Researcher: The binder covers an acid-rich patch of helices and loops on guanosine-3',5'-bis(diphosphate) 3'-pyrophosphohydrolase from Undibacterium. It is a nanobody, numbered sequentially rather than by an antibody scheme.

Target: MSTLEKALATASQAHAGRIGEDGEAEVLHPIRVMLRLSDDEERQTALLHDTIEDGGMTAIELRAAGFSERIIEAVETLTGRPNETYDDYIRRVLLVPLAARVKRADVEEHASVVAQMPVNAEQQERMGNYERARIALSQA

Starting nanobody: QVQLVESGGGLVQAGGSLRLSCAASGSIIKNANMGWYRQAPGKQRELVAAIKWHGGIKYADSVKGRFTLSRDNAKNTVYLQMNSLKPEDTAVYYCNVKAGANYWGQGTQVTVSS

A model of the two together, with the target as the first chain:
């Protein structure tokens, strides 16, 4: 059905022309998250995990591209919602095992990037969020 | 309902600087994604810079190193510091707040003369 190559192409298009917080192409983040995983379904989900939040895509468009309902459900779960604290977001992500496994890798990648950034109150708060998430997600 | 008030646009010579601000008021949802888009005549609206609800910042490749986005959560305000401006930065700049729905400002003109 869907392939890793299809997910990579989709992510590349969705993230094109943008630079992430580490100064590198935005698409490198989902690629690095994917590389922390070995399962094919997890890897496709990791490549796609920000396509709705950052890439301007919808679940309908992901379905039209041929991705499975399991992958689409996980991507939707990984997408933030209004009025949701980070801790509540993680609790919701934990309810979907595929999403939880991808989020664990995502948190590790984000933490490694933020650790190299200048220290300020916002970055300290982010590191706290990631530490709590890492603990919660390790039980999944 | 969300109201966005943009300020800081204008005419500037190439190499100059401008600082845009966007204050959000009304029924503001905390932890919103906020940022700036721009649209030049005959072009599609494109992302310039955005800050995500959990803190990550994104920039268009074309503005990397020249523009800096910041946010004051207490004032529900996002700022775009634009340095080393080029004629190709000429556009209408729109504030965007995404909090379930997308909210857009009226736009502020930035014109960079050579």
């Amino acid at each position: 059905m869907s392939t890793l190559e299809k997910a990579l192409a989709t992510a590349s298009q969705a993230h094109a022309g943008r630079i992430g917080e580490d100064g590198e192409a935005e698409v490198l983040h989902p690629i690095r998250v994917m590389l922390r995983l070995s399962d094919d379904e997890e890897r496709q989900t990791a490549l796609l995990h920000d396509t709705i939040e950052d890439g301007g895509m919808t679940a309908i468009e992901l379905r039209a591209a041929g991705f499975s309902e399991r992958i689409i459900e996980a991507v939707e779960t990984l997408t933030g919602r209004p009025n949701e604290t980070y801790d509540d977001y993680i609790r919701r992500v934990l309810l979907v095992p595929l999403a939880a496994r991808v989020k664990r890798a995502d948190v590790e990648e984000h933490a490694s990037v933020v650790a190299q950034m200048p220290v300020n109150a916002e970055q300290q708060e982010r590191m706290g969020n990631y530490e709590r998430a890492r603990i919660a997600l390790s039980q999944a | 309902q969300v109201q966005l008030v943009e300020s800081g646009g204008g005419l500037v010579q190439a190499g100059g600087s401008l600082r845009l601000s966007c204050a959000a008021s009304g029924s503001i949802i905390k932890n919103a994604n906020m940022g700036w888009y721009r649209q030049a005549p005959g072009k599609q609206r494109e992302l310039v810079a955005a800050i995500k609800w959990h803190g990550g910042i994104k920039y268009a490749d074309s503005v990397k190193g020249r523009f800096t986005l910041s946010r004051d959560n207490a004032k529900n305000t996002v700022y775009l510091q634009m340095n080393s401006l080029k004629p190709e930065d000429t556009a209408v700049y729109y504030c965007n707040v995404k909090a379930g729905a997308n909210y857009w400002g009226q736009g502020t003109q930035v014109t960079v003369s050579s």

How do they meet?

Modeller: All structures and binding effects here are computed, not measured. The binder's CDR2 makes most contacts. Its Lys52 forms salt bridges with target Asp50 and Asp54, and its Lys58 with Asp54. Binder Trp53 and His54 rest against target Tyr86, while binder Ile57 and Tyr59 hydrogen-bond, backbone to backbone, with target Glu21 and Ile19. This design is the current lead.

Researcher: What does the first step, Asn31Val+Gly56Ser+Tyr59Asp+Lys98Arg, do to the binder?

Modeller: It gives a predicted loss, with no dependable bound structure. Of these positions, only Tyr59 had a firm contact, with target Ile19, but the four substitutions cannot be separated.

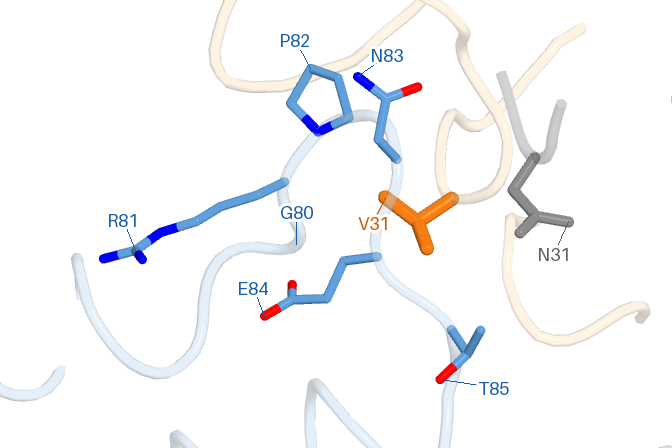
Asn31Val near target Asn83, Glu84 and Thr85, with the old side chain gray, the new one orange and target residues blue. Each close-up shows one of several predicted models, with close polar atoms joined by dashes; the text counts only contacts that most of the models share.

Researcher: And Ile51Val+Lys52Gly+Ile57Phe+Tyr59Glu?

Modeller: That is expected to hurt, and the binder's placement becomes uncertain. Glycine cannot replace Lys52's salt bridges to target Asp50 and Asp54. Both CDR2 residues that pair with the target backbone also change, so several causes are plausible.

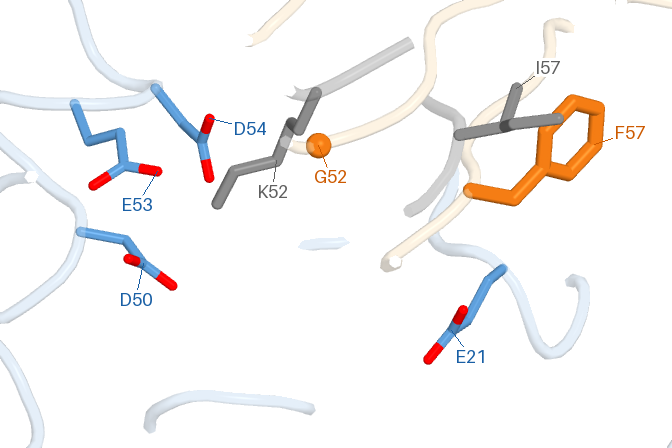
Ile57Phe and Lys52Gly with target Glu21, Asp50, Glu53 and Asp54.

Researcher: What about Lys30Glu+Ala32Ser+Lys58Glu+Ala99Lys?

Modeller: A predicted loss, without a reliable complex. Binder Lys58 lay against target Glu26 and paired with Asp54. Glutamate there would face two like charges, which may contribute.

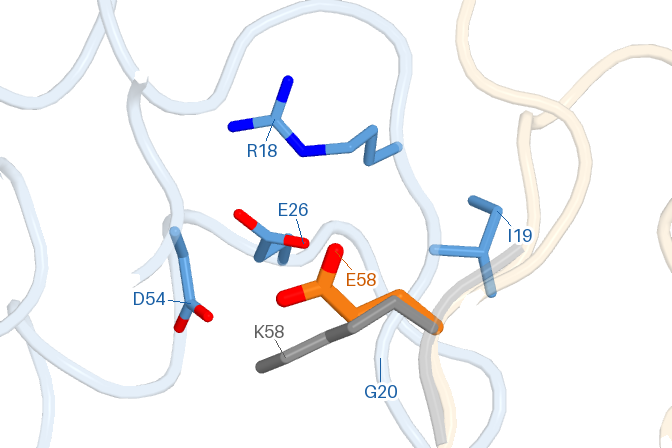
Lys58Glu, overlaid on the earlier pose, with target Arg18, Glu26 and Asp54.

Researcher: How does Ile29Val+Asn31Gly+Ile51Val+Trp53Tyr fare?

Modeller: It is expected to hurt, and no clear binding mode emerges. Three of these residues only grazed the target. Binder Trp53, however, hydrogen-bonded to target Glu53 and pressed against Gly80, Tyr86 and Tyr89. Tyrosine may fit there differently, though its effect is not isolated.

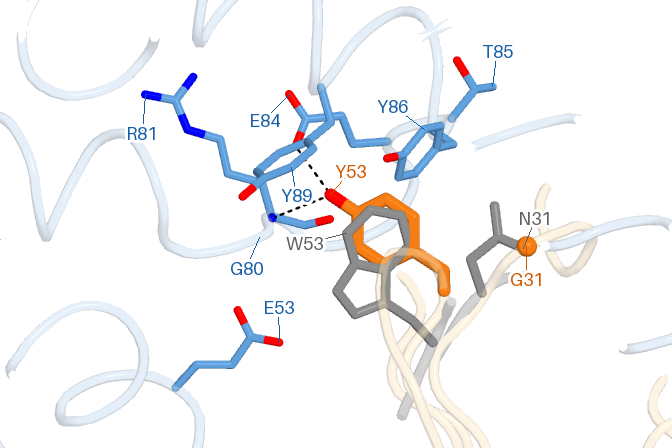
Trp53Tyr and Asn31Gly with target Glu53, Gly80, Glu84, Tyr86 and Tyr89.

Researcher: Next is Trp53Leu+Gly55Tyr+Ala99Trp+Gly100Asp.

Modeller: The prediction is a loss, with the docking unresolved. Binder Trp53's ring goes, and larger side chains replace three small residues at the interface's edge. Replacing glycines can restrict a loop's shape, but no single cause stands out.

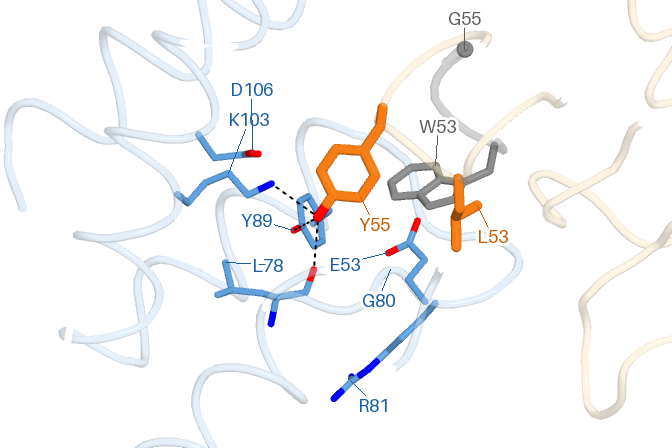
Trp53Leu and Gly55Tyr with target Glu53, Gly80, Arg81 and Tyr89.

Researcher: And Trp53Leu+His54Tyr+Lys58Thr+Ala99Lys?

Modeller: A large predicted gain, making this the current lead. Binder Leu53 settles against target Gly80 and Arg81. Where His54 met only target Tyr86, Tyr54 lies along Glu84, Thr85, Tyr86 and Tyr89 and hydrogen-bonds to Glu84's backbone. The smaller leucine may leave room for that ring.

Binder Thr58 trades lysine's salt bridge for a hydrogen bond to target Glu26, and Lys99 reaches target Asn83. Elsewhere, binder Lys30 pairs with target Glu125. The credit belongs to the set, especially as Trp53Leu and Ala99Lys also appeared in losing combinations.

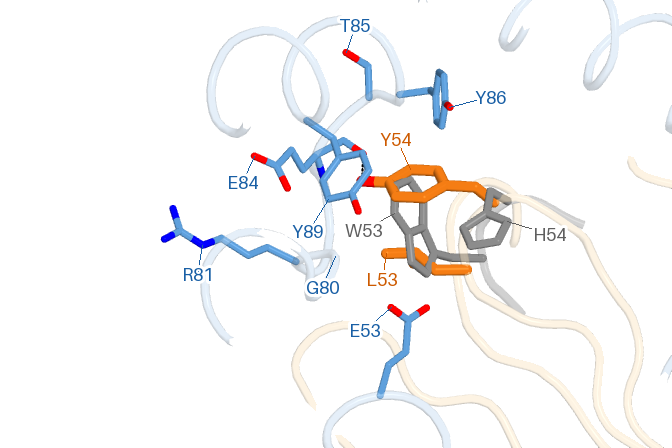
His54Tyr and Trp53Leu with target Gly80, Arg81, Glu84, Thr85, Tyr86 and Tyr89.

Researcher: What does Tyr59Asp do alone?

Modeller: It brings a large predicted loss and leaves no credible complex. Binder Tyr59's bond to target Ile19 uses backbone atoms, which aspartate also has, so that contact does not explain it. The ring may support the local structure, or an acid may be unwelcome here. Either fits the earlier losses involving aspartate and glutamate at this position.

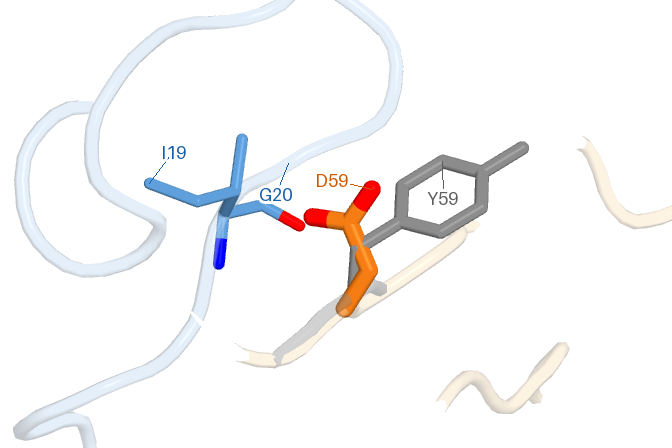
Tyr59Asp, overlaid on the earlier pose, with target Ile19 and Gly20.

Researcher: And Tyr54Ile?

Modeller: This is expected to hurt. Binder Ile54 touches target Glu53 and Tyr89 but gives up Glu84, Thr85 and Tyr86, hydrogen bond included. Neighbouring Leu53 also loses its packing, and new contacts elsewhere do not compensate. Hydrophobicity alone seems insufficient without tyrosine's reach and hydroxyl.

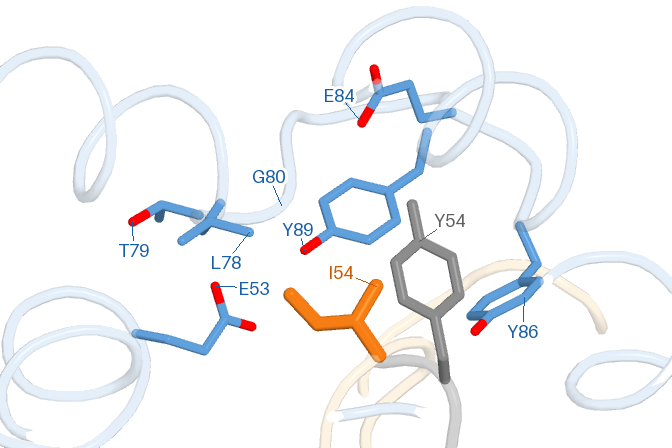
Tyr54Ile with target Glu53, Glu84, Tyr86 and Tyr89.

Researcher: What follows from Lys30Glu+Met34Ala+Tyr54His+Thr58Glu?

Modeller: A large loss is predicted, and the binder has no settled position. Glutamates replace the binder residues that bonded to target Glu125 and Glu26, inviting repulsion at both sites, while Tyr54's broad contact is also at stake. Any of these could contribute.

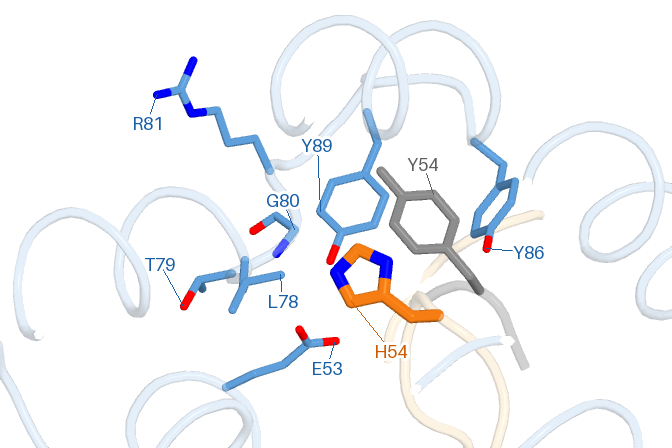
Tyr54His, overlaid on the earlier pose, with target Gly80, Tyr86 and Tyr89.

Researcher: How about Leu53Tyr?

Modeller: It is expected to hurt greatly, with no trustworthy arrangement of the chains. Leucine fitted against target Gly80 and Arg81, where a rigid ring might crowd binder Tyr54. The starting design accommodated tryptophan here, but beside histidine, so the room available may depend on the neighbour.

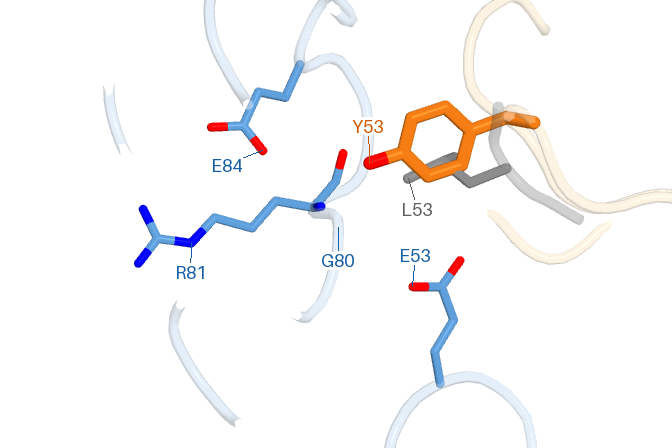
Leu53Tyr, overlaid on the earlier pose, with target Glu53, Gly80, Arg81 and Glu84.

Researcher: And Leu53Glu+Gly56Arg+Ile57Asn+Lys99Thr?

Modeller: Together they give a predicted loss. Binder Glu53 hydrogen-bonds to target Gly80's backbone but sits close to the target's own Glu53, a likely repulsion. Binder Arg56 adds a salt bridge to target Asp50, Asn57 keeps the backbone pairing with target Glu21, and Thr99 touches target Pro82 instead of Asn83. A useful contact could be masked in this mixture.

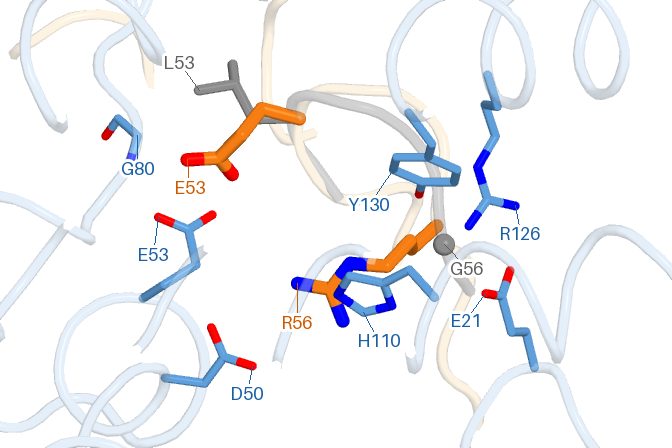
Gly56Arg and Leu53Glu with target Glu21, Asp50, Glu53, Gly80 and His110.

Researcher: What does Ile51Tyr do?

Modeller: It is expected to help and joins the current lead. The contacts do not show why: both residues only brush target Glu122, and binder Ile57 even loses one hydrogen bond to target Glu21. An effect on CDR2's shape is possible.

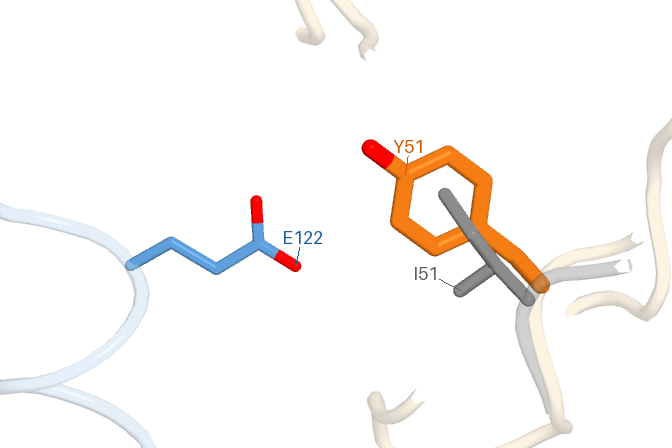
Ile51Tyr with target Glu122.

Researcher: And Lys52Ser?

Modeller: A large predicted loss, with no convincing bound state. In the current lead, binder Lys52 bridges target Glu26 and Asp54. Serine is short and neutral, so it probably cannot reach or offset those acids.

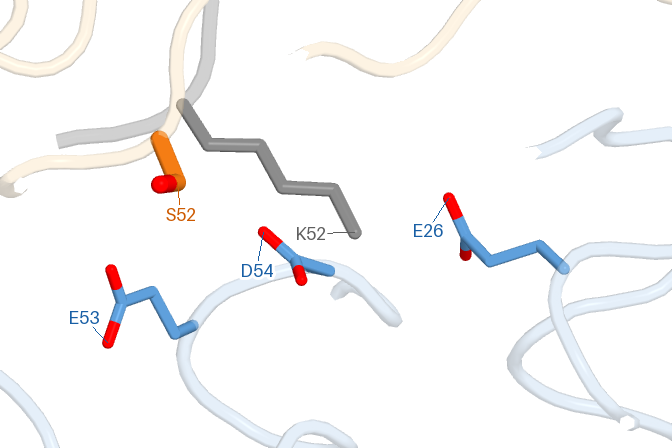
Lys52Ser with target Glu26, Glu53 and Asp54.

Researcher: What comes of Met34Ala+Gly56Arg+Ala101Thr+Asn102Glu?

Modeller: A predicted gain, and all four enter the current lead. Binder Gly56 hardly met the target, whereas Arg56 forms salt bridges with target Asp50 and Asp54 and lies against Glu21 and His110. Its long, positive side chain suits that acidic cluster. Binder Ile57 also regains its lost bond. The other three positions make no lasting contact, so arginine is the likeliest contributor, though it is never tested alone.

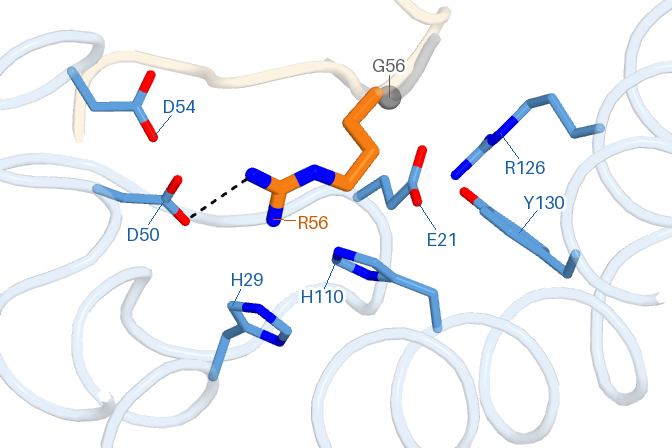
Gly56Arg with target Glu21, Asp50, Asp54 and His110.

Researcher: And Lys30Ser+Tyr51Ile+Tyr54His+Thr58Asp?

Modeller: These are expected to hurt badly, leaving the complex ill-defined. They undo two tyrosines from earlier gains, remove the binder lysine paired with target Glu125, and put an acid where Thr58 bonded to target Glu26. Their shares cannot be distinguished.

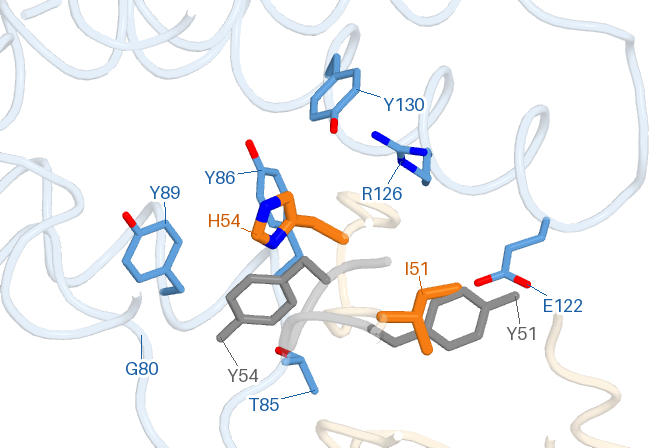
Tyr54His and Tyr51Ile, overlaid on the earlier pose, with target Tyr86, Tyr89 and Glu122.

Researcher: What about Lys52Asn?

Modeller: The result is a predicted loss. Binder Asn52 only skims target Glu53, the salt bridges to Glu26 and Asp54 disappear, and binder Tyr54 slips off target Thr85. As with serine, polarity seems no substitute for lysine's length and charge.

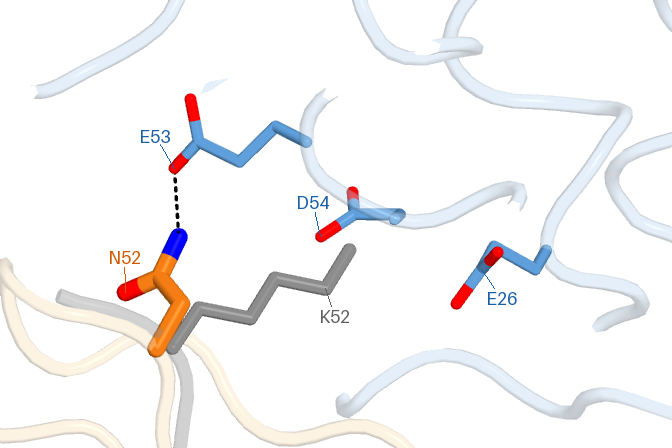
Lys52Asn with target Glu26, Glu53 and Asp54.

Researcher: And Tyr51Arg+Leu53Phe+Thr58Trp+Gly100Arg?

Modeller: A large predicted loss, despite new contacts. Binder Arg51 pairs with target Glu122, Phe53 spreads over more of the target's Gly80 loop, Trp58 meets target Arg18 and Asp54, and Arg100 touches target Asn83. But target Glu26 loses its bonds to binder positions 52 and 58, and binder Lys30 parts from target Glu125. The added bulk may displace better-matched interactions.

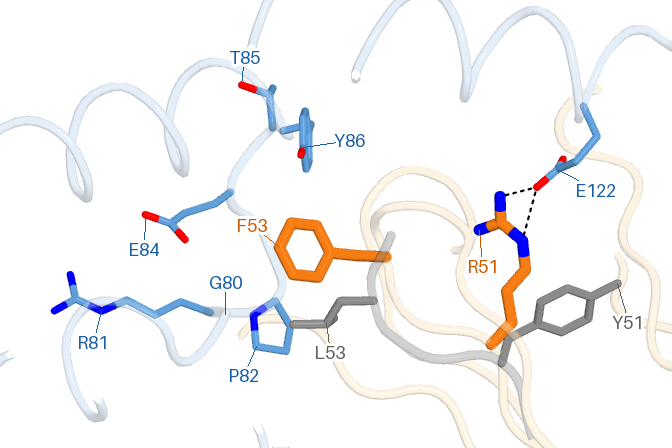
Leu53Phe and Tyr51Arg with target Gly80, Arg81, Pro82, Glu84 and Glu122.

Researcher: Which design comes out best, and what does this target want?

Modeller: The current lead, with a confidently modelled interface and a large predicted gain over the start. It carries Met34Ala+Ile51Tyr+Trp53Leu+His54Tyr+Gly56Arg+Lys58Thr+Ala99Lys+Ala101Thr+Asn102Glu.

Final nanobody: QVQLVESGGGLVQAGGSLRLSCAASGSIIKNANAGWYRQAPGKQRELVAAYKLYGRITYADSVKGRFTLSRDNAKNTVYLQMNSLKPEDTAVYYCNVKKGTEYWGQGTQVTVSS

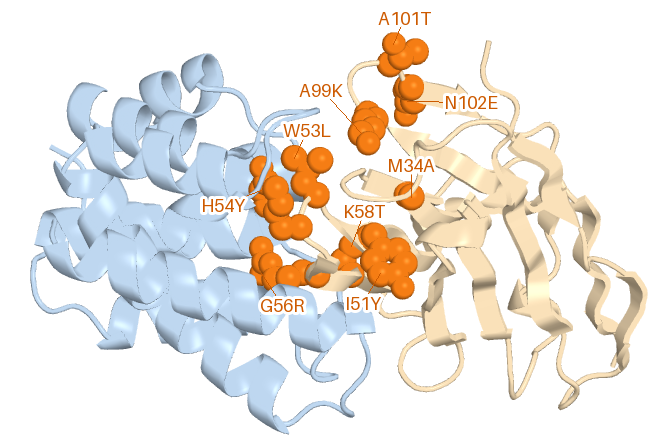
The final complex, with the target pale blue, the binder pale orange and side chains that differ from the start as orange spheres.

Modeller: The predictions favor long, positive side chains facing the target's acids: binder Lys52 at Glu26 and Asp54 and, on less direct evidence, Arg56 at Asp50 and Asp54 and Lys30 at Glu125. They favor binder Tyr54 against target Tyr86 and Tyr89, with the more compact Leu53 beside it, and a small, neutral hydrogen-bonding residue, Thr58, at target Glu26. Binder Ile57 and Tyr59 supply backbone pairing with target Glu21 and Ile19, and tyrosine is preferred at binder positions 51 and 59 for reasons the contacts leave open.

They disfavor short, neutral replacements for binder Lys52, isoleucine at 54, tyrosine at 53 and aspartate at 59. Acids at binder positions 30, 53 and 58 appear only in losing combinations, so they are best avoided on this negatively charged surface, as is bulk that adds contact at the expense of established salt bridges.